A nanobody against the helical face of a metal-binding protein

The nanobody covers a helical surface of a metal-binding protein from Pseudomonadota, where glutamates, glutamines and arginines lie alongside hydrophobic side chains. All structures and binding changes here come from computation, not measurement.

The target sequence is: MVYEWDSKLEKGIATMDAVHREFVERVDRALRAPDEELASALQELVAHTHEHFERENRWMEECGFPPIMIHRGEHQRVLEAMEETLRRARGGELAPARQLVEQLPAWFEQHAATMDNALAMHMRHTGHPETTEASNALE

The starting nanobody is: QVQLVESGGGLVQPGGSLRLSCAASRSLLDYRSPGWYRQAPGKERESVASHWAINMTIYADSVKGRFTISRDNAKNTVYLQMNSLKPEDTAVYYCTTRDSRTRERSWGQGTQVTVSS

Computed backbone of the complex, before any changes:
């Protein structure tokens, strides 16, 4: 295995941490995939990432997150890179997908430490339902 | 309709360096996947480098490790630093980006890079 969950990624919101753990697992699978399985692994990562970002976009709306446009923009750029490299991988061009997946750990760690951390802090300050004791029981 | 203007091309010896610039007429924050393509005589235009998300870049295998794409959003400019240049890097280099809303890709006029001893 090449990429593992690190507790420094935890934001203390159980549902956010759960989707982030799954993202790490899907990236690890893609990093380790042999050539014949790369497109399939990347497809699963793309599907998870769509759901992951849709959930975060909804949280940002619900808590009135001021820099929502900057955060959504970065989500959109990453998804477009994933989708384009998946299209090329399905056409037999694997190198772009390999480069993308190799960069995802560093990108995610920076993104989580900055943009997702800011979102988590704002959700707590506004009392968003995902930050309640019942939601955090999934810790 | 963003206008893209490349500069920084020229004649350089093998092993040399050049830095290409691409000035955009509108904020690059409204555009996606800014990048560089090149076209050598008699060949198809090929992707060289593209910038996607923060610190997320993709390079052609032939230039990886030698070329670096970067951007300065305050100046609406995309750069291509080209090190360890080889004769096979000789081409017209084009800047490109995609409109976030219409998804239409825009191209610059191109700048010639010639690597010759």

Numbering runs sequentially along each chain, without an antibody scheme. The binder's CDR2 loop supplies most of the initial contacts. Each variant is built on, and compared with, the best design so far, called the working design.

We begin with Arg103→Tyr in CDR3, where the arginine forms a salt bridge with target Glu80. Engineered into the starting design, the mutation is predicted to roughly preserve binding. The tyrosine finds no lasting contact, suggesting that the bridge contributes little here. The working design keeps its arginine.

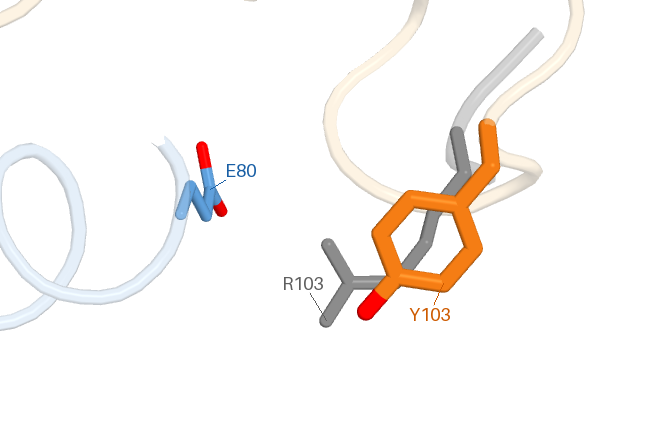
Arg103→Tyr is shown with the old side chain gray, the new one orange and target Glu80 blue. Dashes in these pictures mark polar contacts in a single prediction; the text goes by what most predictions agree on, which may be fewer bonds.

Tyr31→Phe removes a hydroxyl from a CDR1 residue with no stable target contact. Checked computationally, it looks like an upgrade, and it joins the working design. The phenylalanine has no stable partner either, so the contacts don't explain the gain.

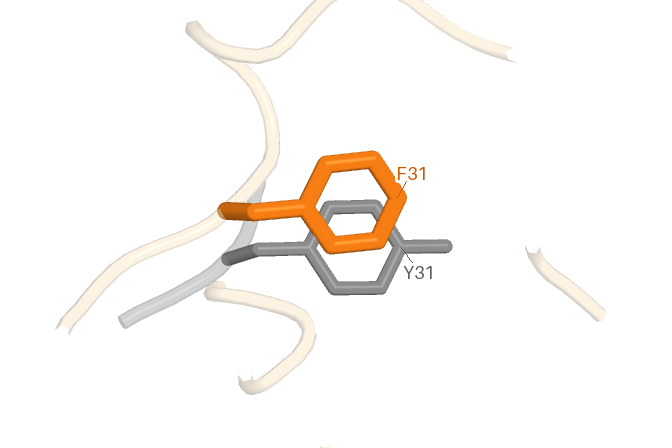
Tyr31→Phe is shown, with no target residue near enough to draw.

Arg32→Gln in CDR1 comes with Ala53→Ser in CDR2. The arginine lies against target Gln76 and Arg77, hydrogen-bonding to the former and pairing with target Glu80; the alanine touches target Val78. Probably, by prediction, the pair leaves the nanobody binding less tightly, so it is dropped. The glutamine retains only target Arg77. The serine hydrogen-bonds to target Glu74, which binder Ile54 releases. Either mutation could be responsible.

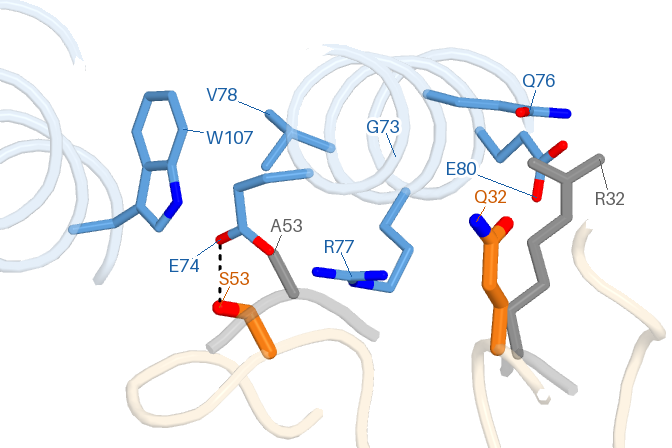
Arg32→Gln and Ala53→Ser appear near target Glu74, Gln76, Arg77, Val78 and Glu80.

Asn55→Tyr enlarges a CDR2 residue that just grazes target Gln103. If it is made, the nanobody is expected to bind far worse, so asparagine stays. The variant cannot be placed reliably on the target; perhaps the ring is too bulky for this spot.

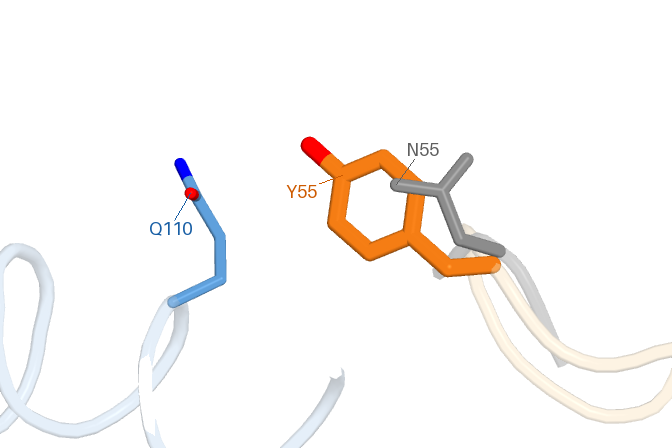
Asn55→Tyr is shown beside target Gln110.

Arg32→Thr shortens the CDR1 side chain that reaches target Gln76, Arg77 and Glu80. The model estimates that it boosts binding, and it is carried forward. Threonine packs against the same residues, with a hydrogen bond to target Glu80 replacing the salt bridge, while binder Ser100 gains a backbone hydrogen bond to target Gln76. A compact hydroxyl-bearing residue may suit this polar patch, satisfying the glutamate without putting positive charge beside the target's arginine.

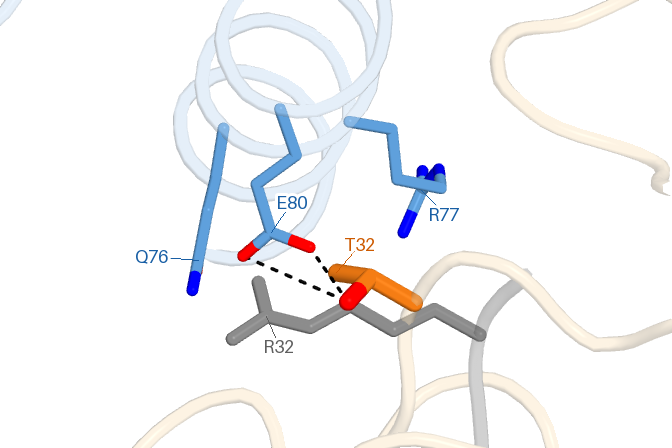
Arg32→Thr appears with target Gln76, Arg77 and Glu80.

Ala53→Thr alters the CDR2 methyl group now resting on target Val78 and Trp107. Once it is in the sequence, predicted affinity is far lower, and alanine is retained. The threonine meets target Arg77 instead, binder Thr32 leaves target Gln76, and binder Ile54 loses its backbone hydrogen bond to target Glu74. The space seems too tight or too nonpolar for threonine.

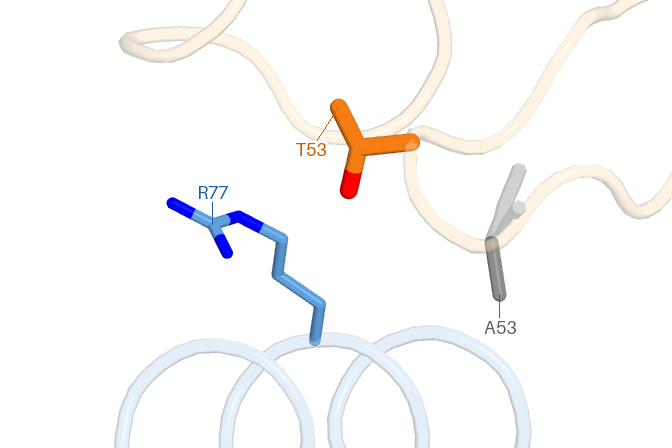
Ala53→Thr is shown by target Arg77, with the old binder superimposed on the new pose.

Arg98→Leu and Arg103→Gly remove positive charge from CDR3. The first arginine only brushes target Glu80, while the second forms the salt bridge. Engineered into the working design, they loosen predicted binding greatly and are discarded. No dependable pose emerges. Losing both charges near the glutamate may matter, or glycine may make the loop too flexible.

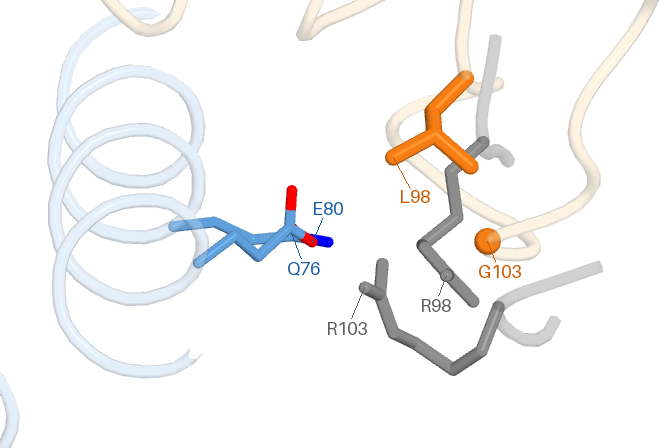
Arg98→Leu and Arg103→Gly appear near target Gln76 and Glu80.

Thr32→Tyr puts a ring where CDR1 fits against target Gln76, Arg77 and Glu80. In the calculation it looks like a severe downgrade, so threonine remains. Tyrosine merely skims target Arg77. Binder Asp30 gains a backbone hydrogen bond to that arginine and binder Phe31 reaches target Met69 and Gly73, but binder Ala53 leaves target Val78. The ring presumably holds its hydroxyl too far out to replace threonine's.

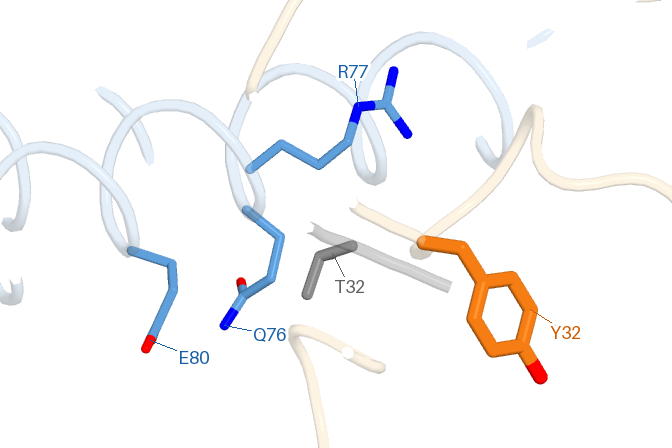
Thr32→Tyr is shown with target Gln76, Arg77 and Glu80.

Ile54→Arg and Met56→Lys add charge to CDR2. The isoleucine contacts target Glu74 through packing and a backbone hydrogen bond, and the methionine lies on target Leu100 and Trp107. The modelling says these probably leave the nanobody binding far less tightly, and neither is kept. The pose is uncertain, but burying lysine against leucine and tryptophan should be costly, and the arginine may add to the damage.

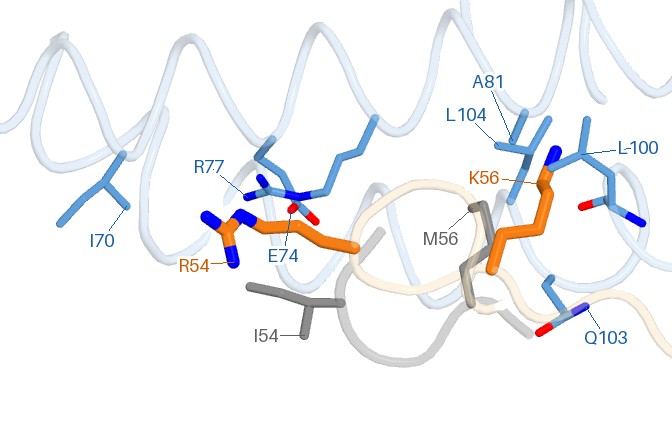
Ile54→Arg and Met56→Lys are overlaid on the earlier pose, near target Glu74, Arg77, Leu100 and Leu104.

Trp52→Phe and Ile54→Val trim CDR2, where the tryptophan spans target Glu80, Ala81 and Glu84 and the isoleucine meets target Glu74. If both are made, computed binding is worse, so they are set aside. Valine preserves the isoleucine's contacts, whereas phenylalanine covers only target Ala81. Binder Ile58 gains target Leu100, but binder Ala53 loses target Val78. I suspect the smaller ring, though it is not tested alone.

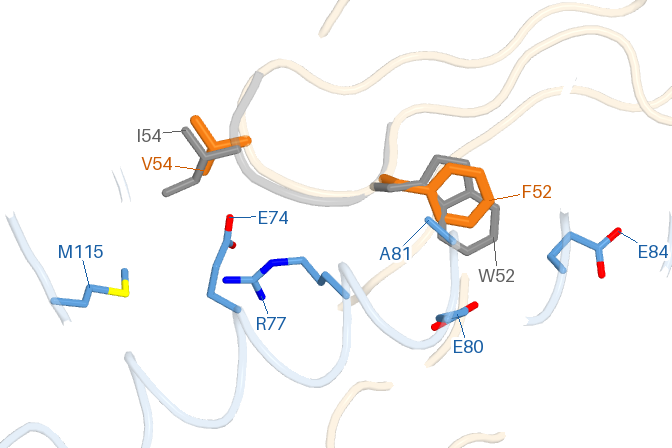
Trp52→Phe and Ile54→Val appear with target Glu74, Glu80, Ala81 and Glu84.

Ala53→Thr is now combined with Arg103→Gly, changing the residues that touch target Val78 and Trp107 and bridge to target Glu80, respectively. The model estimates sharply diminished binding, and the working design stands. Threonine hardly reaches target Arg77, and glycine has no persistent contact. Binder Thr32 loses target Gln76 and Arg77, and the backbone bond to target Glu74 breaks again. Given its effect alone, the new threonine could account for this.

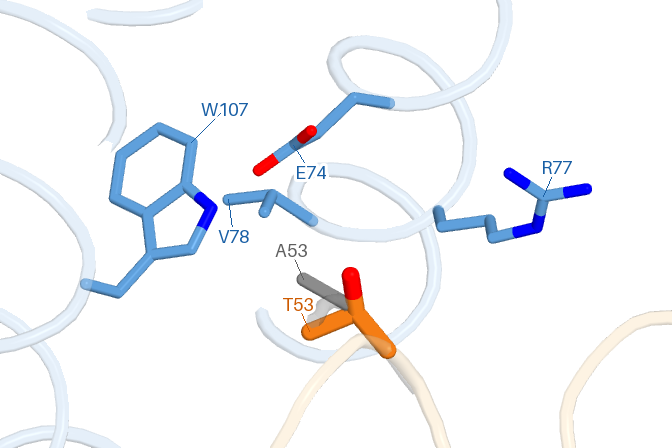
Ala53→Thr is shown among target Glu74, Arg77, Val78 and Trp107.

Thr32→Ile comes with Ile58→Val. The CDR1 threonine packs against target Gln76, Arg77 and Glu80, hydrogen-bonding to the last; the CDR2 isoleucine sits on target Pro96. Once both are in, expected affinity is much lower, and neither goes forward. Binder Ile32 keeps the packing without the hydrogen bond, and binder Val58 touches target Pro96 and Gln99. Binder Arg98 pairs with target Glu80, while binder Ala53 leaves target Val78. The missing hydroxyl is a plausible cause, but the valine may share the blame.

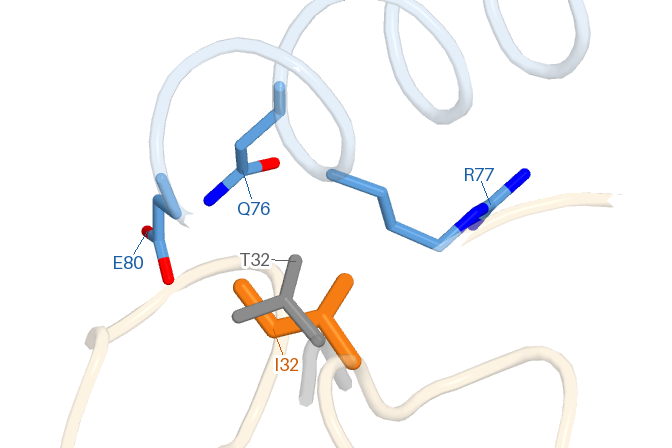
Thr32→Ile appears beside target Gln76, Arg77 and Glu80.

Ser100→Gly and Arg103→Trp alter CDR3 at its backbone hydrogen bond to target Gln76 and its salt bridge to target Glu80. Engineered into the working design, they are predicted to loosen binding and are left out. Glycine makes no steady contact, and tryptophan settles on target Gln76 and Arg77. Binder Thr32 gives up target Gln76 and Glu80 and hydrogen-bonds to target Arg77, while binder Ile58 gains target Gln99 and Leu100. The indole may be crowding threonine off its patch.

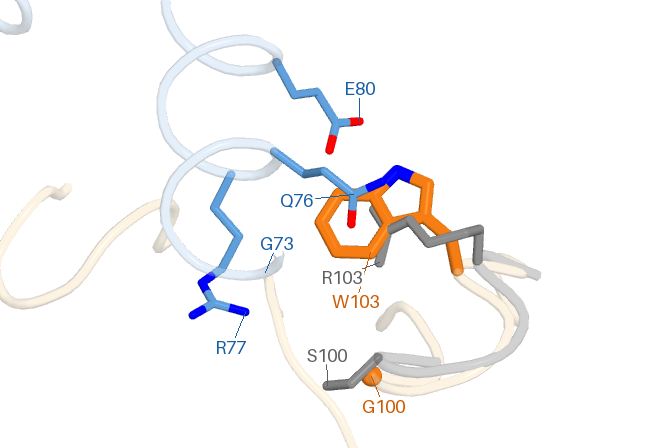
Ser100→Gly and Arg103→Trp appear near target Gln76, Arg77 and Glu80, with the old binder fitted to the new pose.

Ile54→Leu and Arg103→Asn change the CDR2 contact with target Glu74 and the CDR3 bridge to target Glu80. Checked computationally, this looks like a downgrade and is not adopted. The pose shifts: leucine lies among target Val78, Leu100, Gln103, Leu104 and Trp107, and asparagine scarcely meets target Glu80. Other contacts form, but binder Met56 loses target Trp107, and binder Thr57 and Tyr59 lose their backbone hydrogen bonds to target Gln103 and Gln99. The new packing apparently fails to repay those losses.

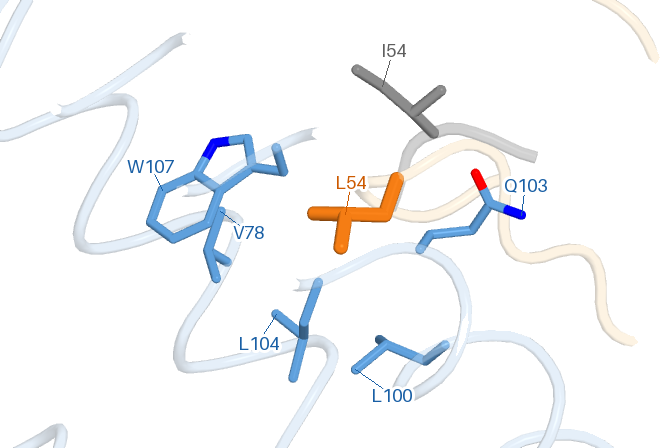
Ile54→Leu is shown with target Val78, Leu100, Leu104 and Trp107, the old binder overlaid on the new pose.

Met56→Ile is paired with Ser100→Gly. The CDR2 methionine rests on target Leu100 and Trp107, and the CDR3 serine has the backbone hydrogen bond to target Gln76. The prediction is that they probably leave the nanobody binding more tightly, and both are kept. The new residues make the same contacts, so these offer no explanation. The more rigid isoleucine may cover the hydrophobic patch at less entropic cost, or glycine may relax its loop; neither is isolated.

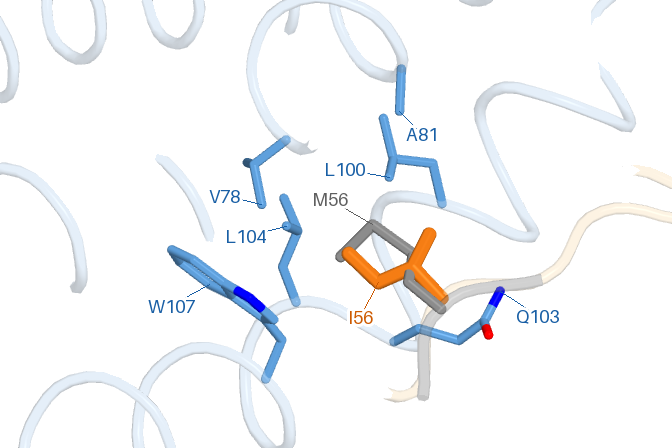
Met56→Ile appears among target Val78, Ala81, Leu100, Leu104 and Trp107.

That variant is the best overall, carrying Tyr31→Phe, Arg32→Thr, Met56→Ile and Ser100→Gly. It is predicted to bind far better than the starting nanobody, with a confidently modelled interface.

Its sequence is: QVQLVESGGGLVQPGGSLRLSCAASRSLLDFTSPGWYRQAPGKERESVASHWAINITIYADSVKGRFTISRDNAKNTVYLQMNSLKPEDTAVYYCTTRDGRTRERSWGQGTQVTVSS

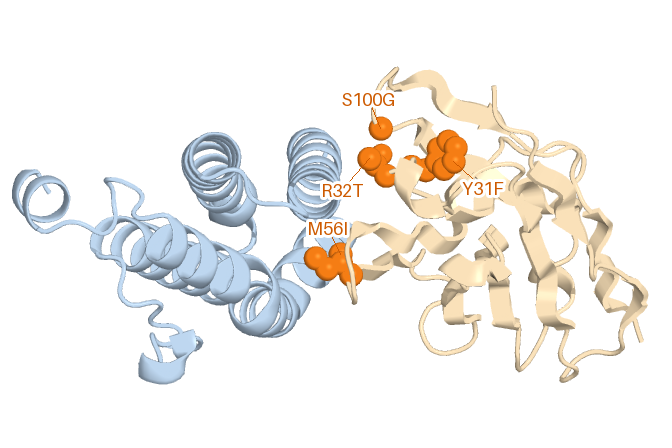
The final complex shows the target pale blue, the binder pale orange and the mutated side chains as orange spheres.

The predictions favor a binder anchored through CDR2: Trp52 across target Glu80, Ala81 and Glu84, a tiny Ala53 against target Arg77 and Val78, a hydrophobic Ile56 on target Leu100 and Trp107, and Ile58 on target Pro96. Backbone hydrogen bonds link binder Ile54, Thr57 and Tyr59 to target Glu74, Gln103 and Gln99, and binder Asn55 hydrogen-bonds to target Gln110. In CDR1 they favor Phe31 and a small, polar Thr32 bonded to target Glu80. In CDR3, Gly100 keeps the backbone bond to target Gln76, while the salt bridge from binder Arg103 looks dispensable, at least in the starting design.

They disfavor serine or threonine at binder position 53 and tyrosine at 32 or 55. Less certainly, because the mutations come in pairs, they argue against charging binder positions 54 and 56, shrinking 52, losing the hydroxyl at 32, or removing the arginines at 98 and 103 together. Added contacts tend not to improve predicted binding when they displace the existing ones.